Nanobody mutations against a Williamsia acetyltransferase

The target is a GNAT family acetyltransferase from Williamsia: MPSAHGVVNPVSPRPSGHGPTTPNARVWVAHTPDQAVGMVCLTEYTRMPSPRTSAAGSWGYLGHLYVRPEYRGVGIGARLVDCLLHNAEVRGYRKVILSPSELSMPLYSRHGFTRDNDVMVRRL

The starting nanobody, numbered sequentially along its chain, is: QVQLQESGGGLVQAGGSLRLSCAVSGSSIIILDTDWYRQAPGKQRELVASLETGGGPNYADSVKGRFTITRDNAKNTVYLQMNSLKPEDTAVYYCHAEVLLRGLGLRLPDYWGQGTQVTVSS

The predicted pose of the binder on its target:
């Protein structure tokens, strides 16, 4: 039986491009003893401060949510999202944003994300 | 490549109205937070209005009740409706937007247009 709790190890992916700023990324992986069966990635972004806005803040982009088809329907995706949102909250992000797929929208709605144009947003 | 283009400025009598537009162009983009700034000659640039993704609009005290920021998602265009204009609203107005490349979640450019002049005569 695959583990529904997954192994939550933050892994900073190496940047694929060498620009002036490389976003920090954290990865959670769910796996059985033998293989990875799901993942999700949180990338940190910082809004540039302006003369009038309140304090500059960080927000997170949720990407790469994936669970192997044979392991879907047993809560692995929800647990990955829970881990990601908890980390975002501990780090004080203002919000988490994602670009949903059709199949993932109900999962995100259950985690308090709401639609805003082509994205879904959860304020923290 | 992402570009921001302001339009809609001009000369208007005090008490009049103008609507500024900021068209955001680029392939496979999603507009996130958007802002309008203005700069009068000899003064520092100031935030006029902002529209936060997942939140509501915010306005400088000097324009509250007179200016409205909105967005047309189908056109990727942000508007600033300016009513009851005063001579002190005379400035160059600049658009700023955070933009996401669809599907990749990549870096959001810090991009400013060249501005559009608004002149309010008494």
């Amino acid at each position: 039986m695959p583990s529904a709790h997954g192994v939550v190890n933050p892994v900073s992916p190496r940047p694929s491009g060498h620009g002036p700023t490389t976003p920090n990324a954290r990865v959670w992986v769910a796996h059985t003893p033998d293989q990875a069966v799901g993942m999700v990635c949180l990338t940190e972004y910082t809004r540039m401060p302006s003369p009038r806005t309140s304090a500059a803040g960080s927000w997170g982009y949720l990407g790469h949510l994936y669970v192997r088809p044979e392991y879907r329907g047993v809560g692995i995706g929800a647990r990955l999202v829970d881990c990601l949102l908890h980390n975002a909250e501990v780090r004080g992000y203002r919000k988490v944003i994602l670009s949903p797929s059709e199949l993932s929208m109900p999962l995100y709605s259950r985690h308090g994300f709401t639609r805003d144009n082509d994205v879904m947003v959860r304020r923290l | 490549q992402v570009q921001l283009q302001e339009s809609g400025g001009g000369l208007v009598q005090a008490g009049g109205s103008l609507r500024l537009s900021c068209a955001v162009s680029g392939s496979s983009i999603i507009i996130l937070d958007t802002d309008w700034y203005r700069q009068a000659p000899g003064k520092q640039r100031e935030l006029v209005a902002s529209l936060e993704t997942g939140g509501g609009p915010n306005y400088a005290d000097s324009v509250k009740g007179r200016f409205t920021i909105t967005r047309d998602n189908a056109k990727n265009t942000v508007y600033l409706q300016m009513n009851s204009l005063k001579p002190e609203d005379t400035a160059v107005y600049y658009c700023h937007a955070e933009v996401l490349l669809r599907g990749l979640g990549l870096r959001l450019p810090d991009y400013w247009g060249q501005g559009t002049q608004v002149t309010v005569s008494s």

All structures and binding outcomes here are computational predictions, and none has been measured.

We begin with D33->S + G105->D, which is predicted to weaken binding. In CDR1, D33 forms salt bridges with target R47 and K95, which serine cannot replace. In CDR3, the backbone of G105 hydrogen-bonds to target Y45, and aspartate may restrict that backbone. The mutant has no reliable pose, so either change could be responsible. The starting design remains the incumbent, our best so far.

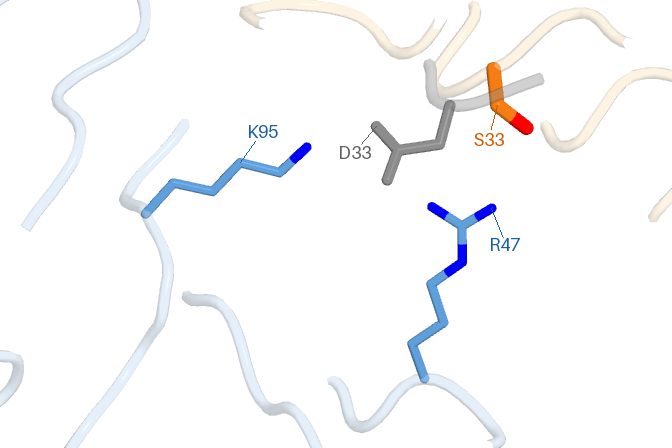
D33->S beside target R47 and K95, with the old side chain gray, the new one orange and target residues blue. Only one of the repeated predictions is pictured each time, with dashes for its possible hydrogen bonds; the text goes by what most predictions agree on, which may be fewer bonds.

Next, L32->F + E52->D underperforms badly in silico. L32 in CDR1 rests against target W59, while E52 in CDR2 pairs with target R94, K95 and R123. Phenylalanine adds bulk, and aspartate keeps the charge but shortens its reach. With no convincing pose, we cannot tell which matters, and we keep neither.

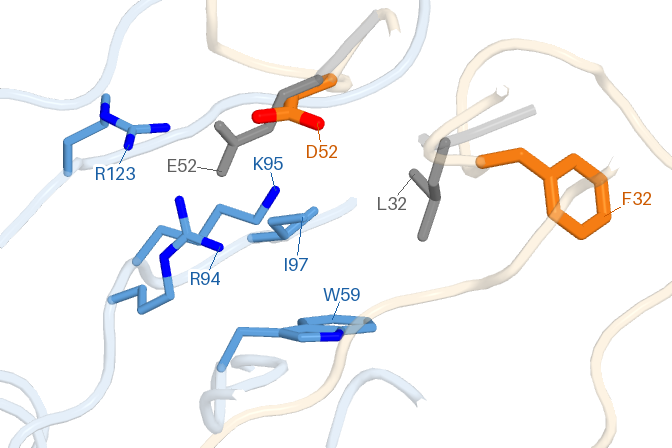
L32->F + E52->D laid onto the earlier pose, with target W59, R94, K95, I97 and R123.

G54->T + R102->L is predicted to weaken binding sharply. The backbone of G54 in CDR2 hydrogen-bonds to target D116, and a branched side chain may crowd that approach. Leucine, meanwhile, cannot make the salt bridge from R102 in CDR3 to target D118. The model finds no dependable pose, and the incumbent stays.

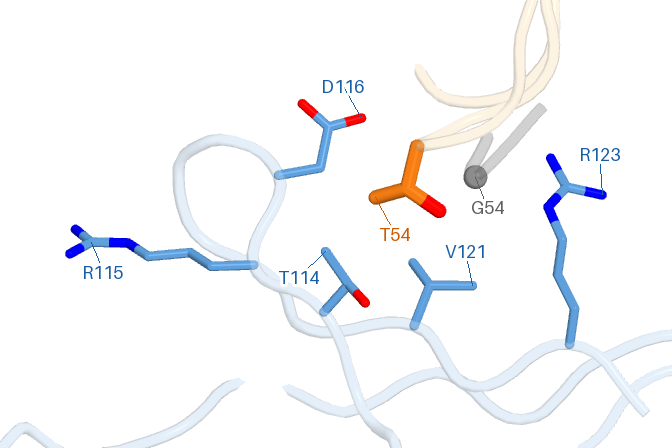
G54->T near target T114, R115, D116, V121 and R123.

With I30->L + T53->I, the nanobody underperforms by a wide margin in silico. I30 in CDR1 touches target D118 and V119. Binder T53 in CDR2 lies against target I97 and D116, with a backbone hydrogen bond to target K95. Isoleucine would replace its hydroxyl with a larger, nonpolar group beside an acid. That may be costly, but the pose is too uncertain to say, and the pair is dropped.

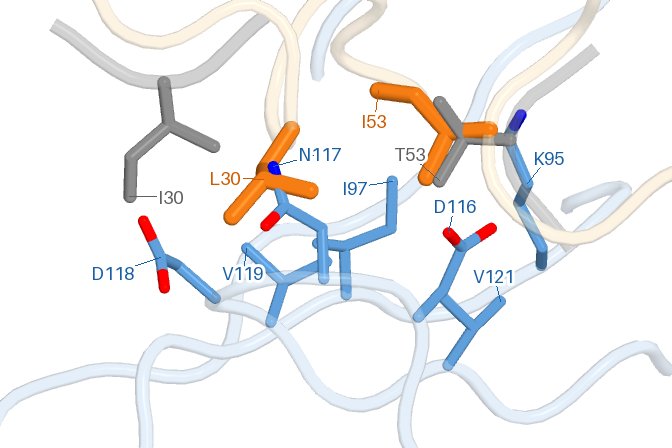
I30->L + T53->I laid onto the earlier pose, with target K95, I97, V121 and D116 through V119.

E52->L + L108->A is predicted to strengthen binding and becomes the incumbent. Position 52 trades its salt bridges for packing against target R123, whose long side chain offers a nonpolar surface. In CDR3, A108 gives up the leucine's contact with target W59. Around them, binder D33 picks up target R123, and the backbone of binder I31 bonds to target N117. Binder T53 gains target V121 while losing its bond to target K95. The benefit may lie in this resettling, though we cannot assign it to either mutation.

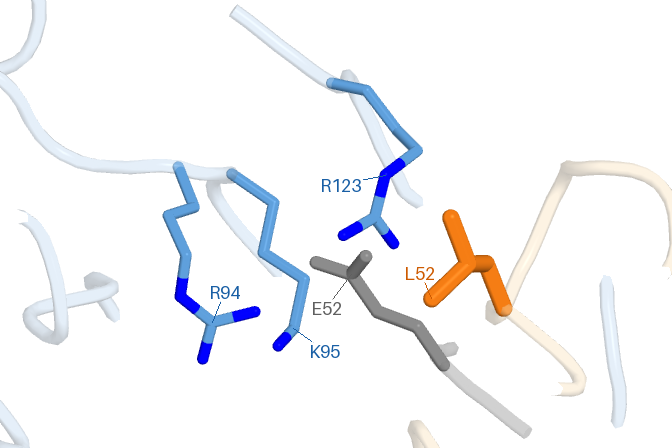
E52->L with target R94, K95 and R123.

Now a single mutation, I30->T, which outperforms the incumbent in silico and is carried forward. The isoleucine sits against target N117 and V119. Threonine keeps the branched shape and the N117 contact, and adds a hydrogen bond to D118. A hydroxyl plausibly suits this polar target loop better than hydrocarbon does. Elsewhere, binder R102 gains a hydrogen bond to target S99, and binder A108 meets target Y45.

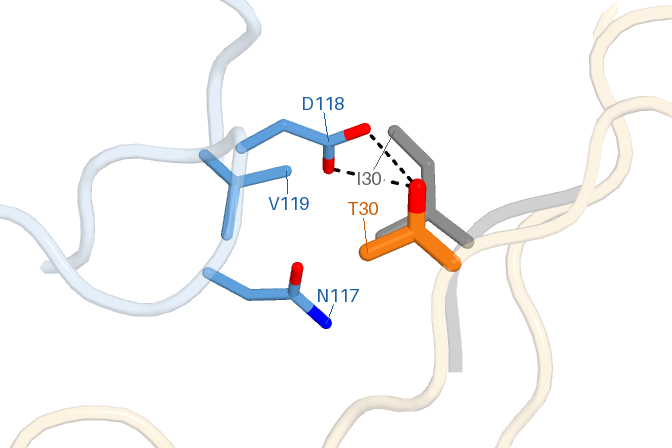
I30->T with target N117, D118 and V119.

T53->S + L106->G leaves predicted binding about the same. Serine retains the packing against target V121 and the backbone bond to target R123, and hydrogen-bonds to target D116. In CDR3, G106 exchanges the leucine's contacts with target Y45 and Y61 for backbone pairing with target E44 and T46. The pose shifts, and binder D35, H96 and E98 lose contacts with target R47. Gains and losses appear to cancel, so the incumbent stands.

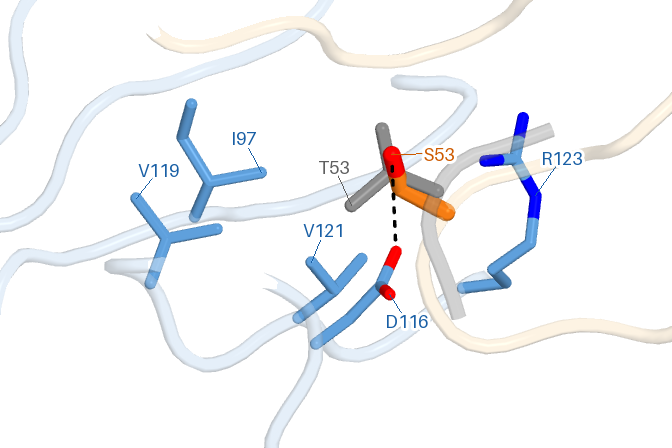
T53->S with target I97, D116, V119, V121 and R123.

The reversion L52->E performs on a par with the incumbent in silico. Glutamate replaces the packing on target R123 with salt bridges to R94 and R123, while binder D33 leaves those arginines for target R47. The acids seem to redistribute the same basic partners without net gain. This hints that the earlier improvement owed something to L108->A, although the background has since changed. We keep leucine.

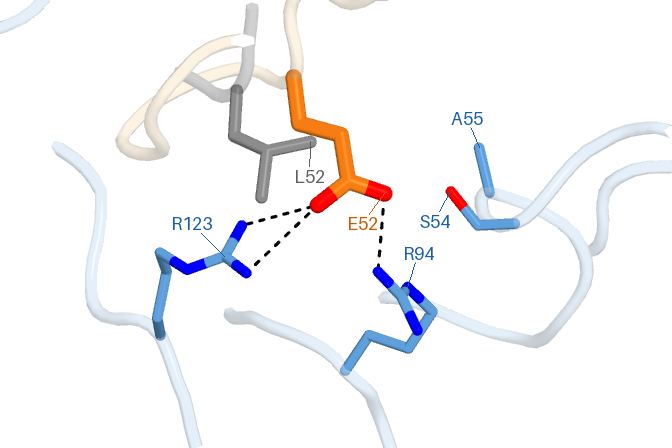
L52->E with target S54, A55, R94 and R123.

For D33->E + T53->I, binding is predicted to weaken greatly. In the incumbent, D33 bridges to target R94, K95 and R123, and a longer acid may fit that cluster poorly. Binder T53 lies against target D116 and V121. No reliable pose emerges, as in the earlier mutant with isoleucine at 53, which casts suspicion on that residue without isolating it. Both mutations are discarded.

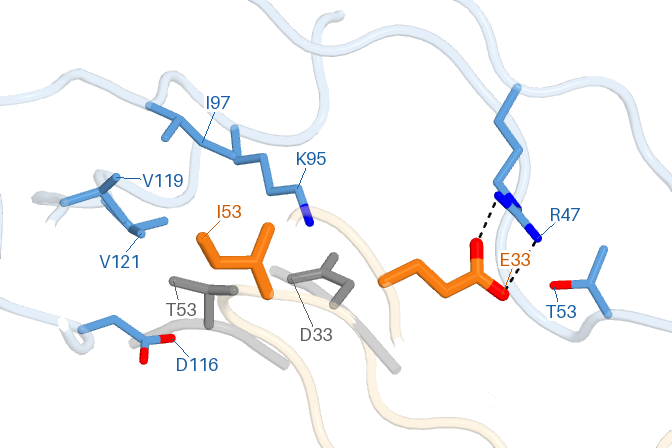
D33->E + T53->I with target R47, T53, K95, I97, D116, V119 and V121.

On its own, L32->K underperforms severely in silico. The leucine nestles against target W59 and I97, and lysine would bring a positive charge to these hydrophobic strand residues, on an already basic face. The mutant has no credible pose. The site probably wants a nonpolar side chain of about leucine's size, and L32 stays.

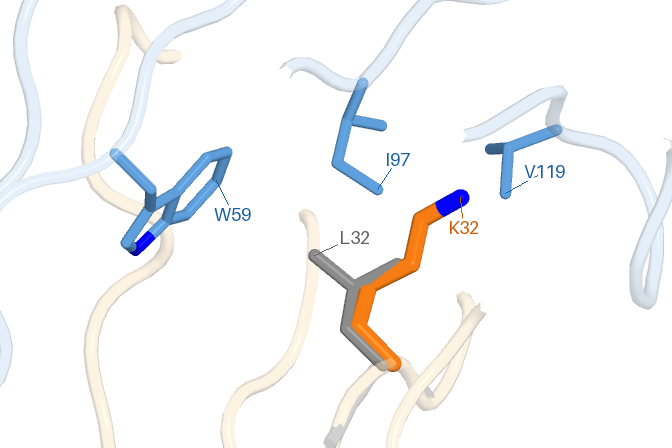
L32->K laid onto the earlier pose, with target W59, I97 and V119.

T30->G + D35->Q is predicted to weaken binding substantially. Glycine removes the side chain that touches target N117 and hydrogen-bonds to D118. Glutamine removes the charge with which D35 in CDR1 pairs with target R47. Either loss could explain why no pose holds, and neither mutation is kept.

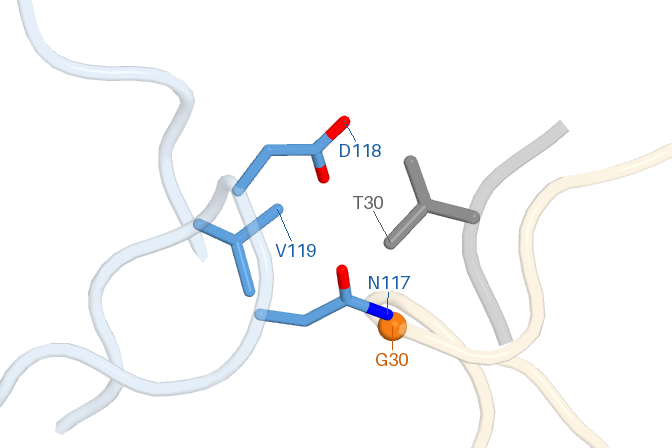
T30->G laid onto the earlier pose, with target N117, D118 and V119.

In CDR3, E98->L + R102->Q falls far short of the incumbent in silico. E98 forms salt bridges with target R47, R94 and K95, and leucine would leave those charges without this partner. Glutamine could still hydrogen-bond to target S99, as R102 does, but cannot form its salt bridge to target D118. The pose is unresolved, and we set the pair aside.

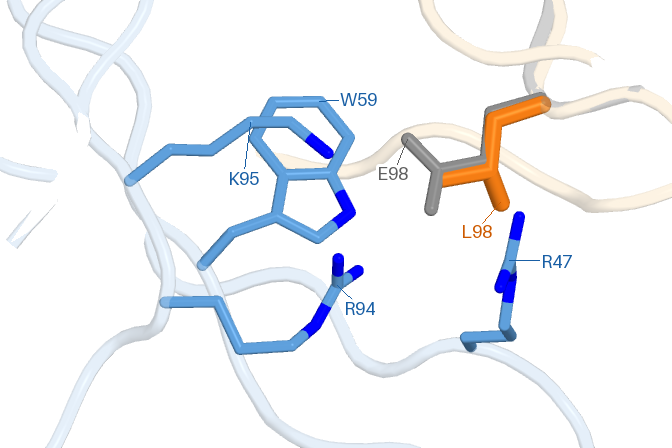
E98->L laid onto the earlier pose, with target R47, W59, R94 and K95.

What about T30->H + R102->K? It is predicted to weaken binding a great deal. Histidine is polar but much bulkier than the threonine beside target N117 and D118. Lysine keeps the charge but lacks arginine's broad hydrogen-bonding group for target S99 and D118. Geometry may matter at either site, but there is no trustworthy pose to check, and the incumbent holds.

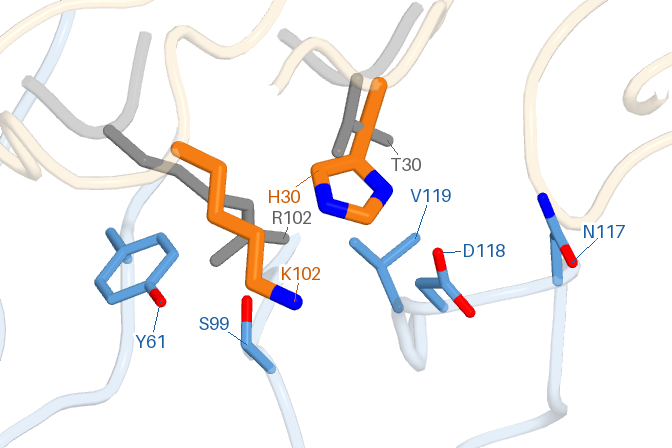
T30->H + R102->K with target Y61, S99, N117, D118 and V119.

L101->I + P109->D outperforms the incumbent in silico and takes its place. Neither original CDR3 residue touches the target consistently. I101 still does not, and D109 only grazes target M48, so the contacts do not explain the gain. A change in loop conformation or extra negative charge near a basic surface is possible.

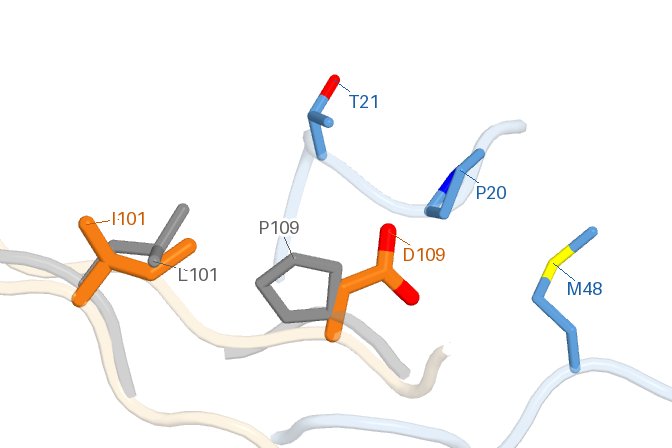
L101->I + P109->D with target P20, T21 and M48.

L100->V + L106->R is predicted to weaken binding. Both CDR3 leucines lie against target Y61, and both replacements still do, with arginine even adding a hydrogen bond to it. However, binder R102 loses its bond to target S99. The loop may sit less well despite the new contact, and we keep the leucines.

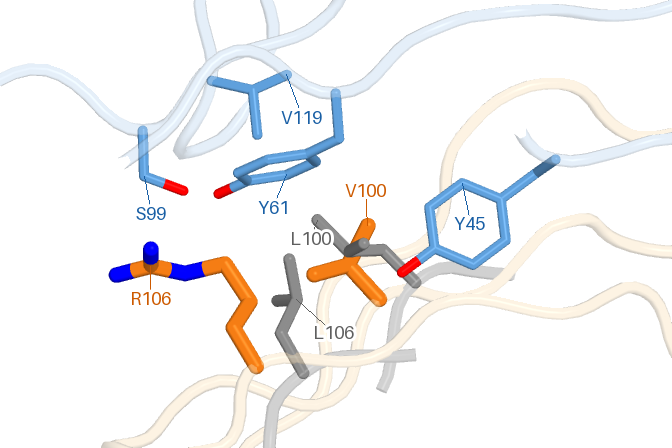
L100->V + L106->R with target Y45, Y61, S99 and V119.

G54->L + R107->S underperforms markedly in silico. Leucine packs against target T114, D116 and V121, but the glycine's backbone bond to D116 disappears, as does the contact between binder L32 and target V119. Position 107 in CDR3 just brushes target Y45 either way. I suspect that a side chain at 54 pushes the backbone away, which would also fit the threonine mutant, though neither was tested alone. The incumbent is unchanged.

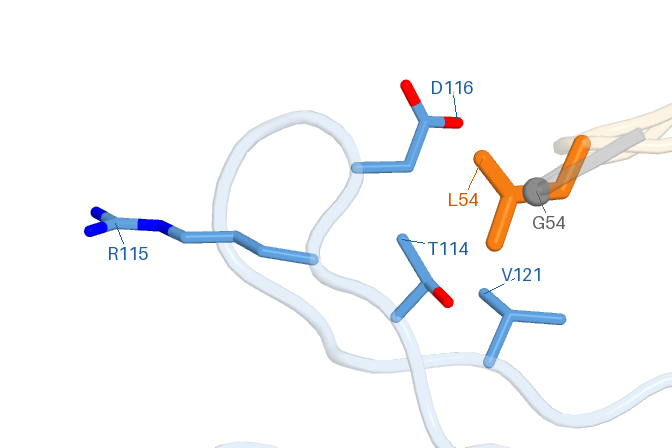
G54->L with target T114, R115, D116 and V121.

L100->H + D109->S is predicted to weaken binding. Histidine still meets target Y61, while serine loses the aspartate's faint contact with target M48. Binder T30 and R102 lose their hydrogen bonds to target D118 and S99, and binder L32 leaves target V119. The R102 bond also vanished with valine at 100, suggesting that leucine helps position the loop. We keep neither mutation.

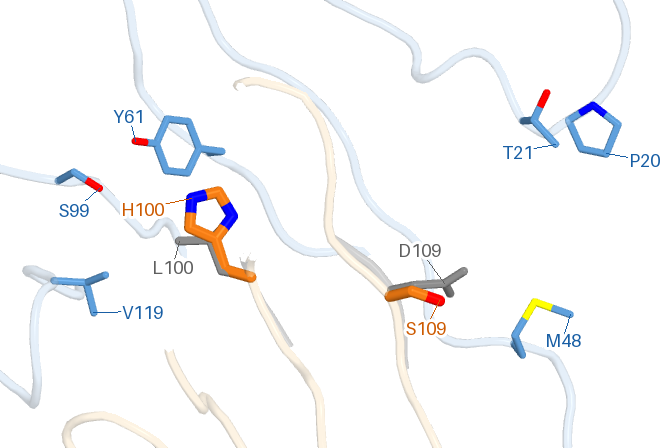
L100->H + D109->S with target P20, T21, M48, Y61, S99 and V119.

The best design overall therefore carries I30->T + E52->L + L101->I + L108->A + P109->D. It far outperforms the starting nanobody in silico, and its interface is modelled with confidence.

Its sequence is: QVQLQESGGGLVQAGGSLRLSCAVSGSSITILDTDWYRQAPGKQRELVASLLTGGGPNYADSVKGRFTITRDNAKNTVYLQMNSLKPEDTAVYYCHAEVLIRGLGLRADDYWGQGTQVTVSS

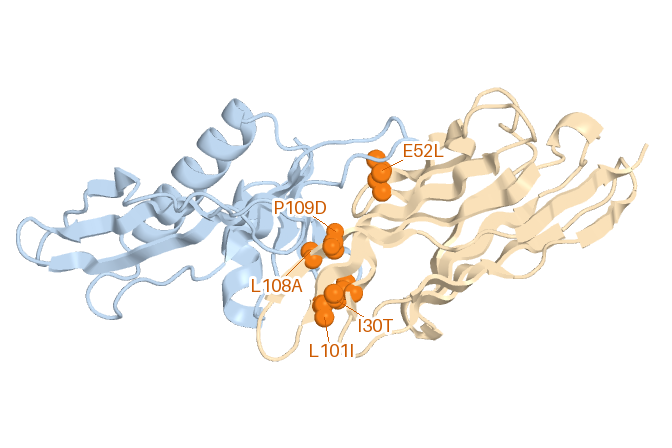
The whole final complex, with the target pale blue, the binder pale orange and side chains that differ from the start as orange spheres.

So what does this target want? The predictions favor acids at binder positions 33, 35 and 98, facing target R47, R94, K95 and R123. They favor leucine at 32 against target W59, I97 and V119, and leucines at 100 and 106 against target Y61. Near target D116 through D118, they favor small residues: threonine at 30, threonine or perhaps serine at 53, and glycine at 54. Arginine at 102 supplies a hydrogen bond to target S99. Position 52 accepts leucine or glutamate, while A108, I101 and D109 come from favorable pairs whose individual contributions remain unknown.

The predictions argue against lysine at 32, removing the central acids, adding bulk at 30, 53 or 54, and replacing R102. Of these warnings, only the one about lysine at 32 rests on a single mutation, so hold the others more loosely.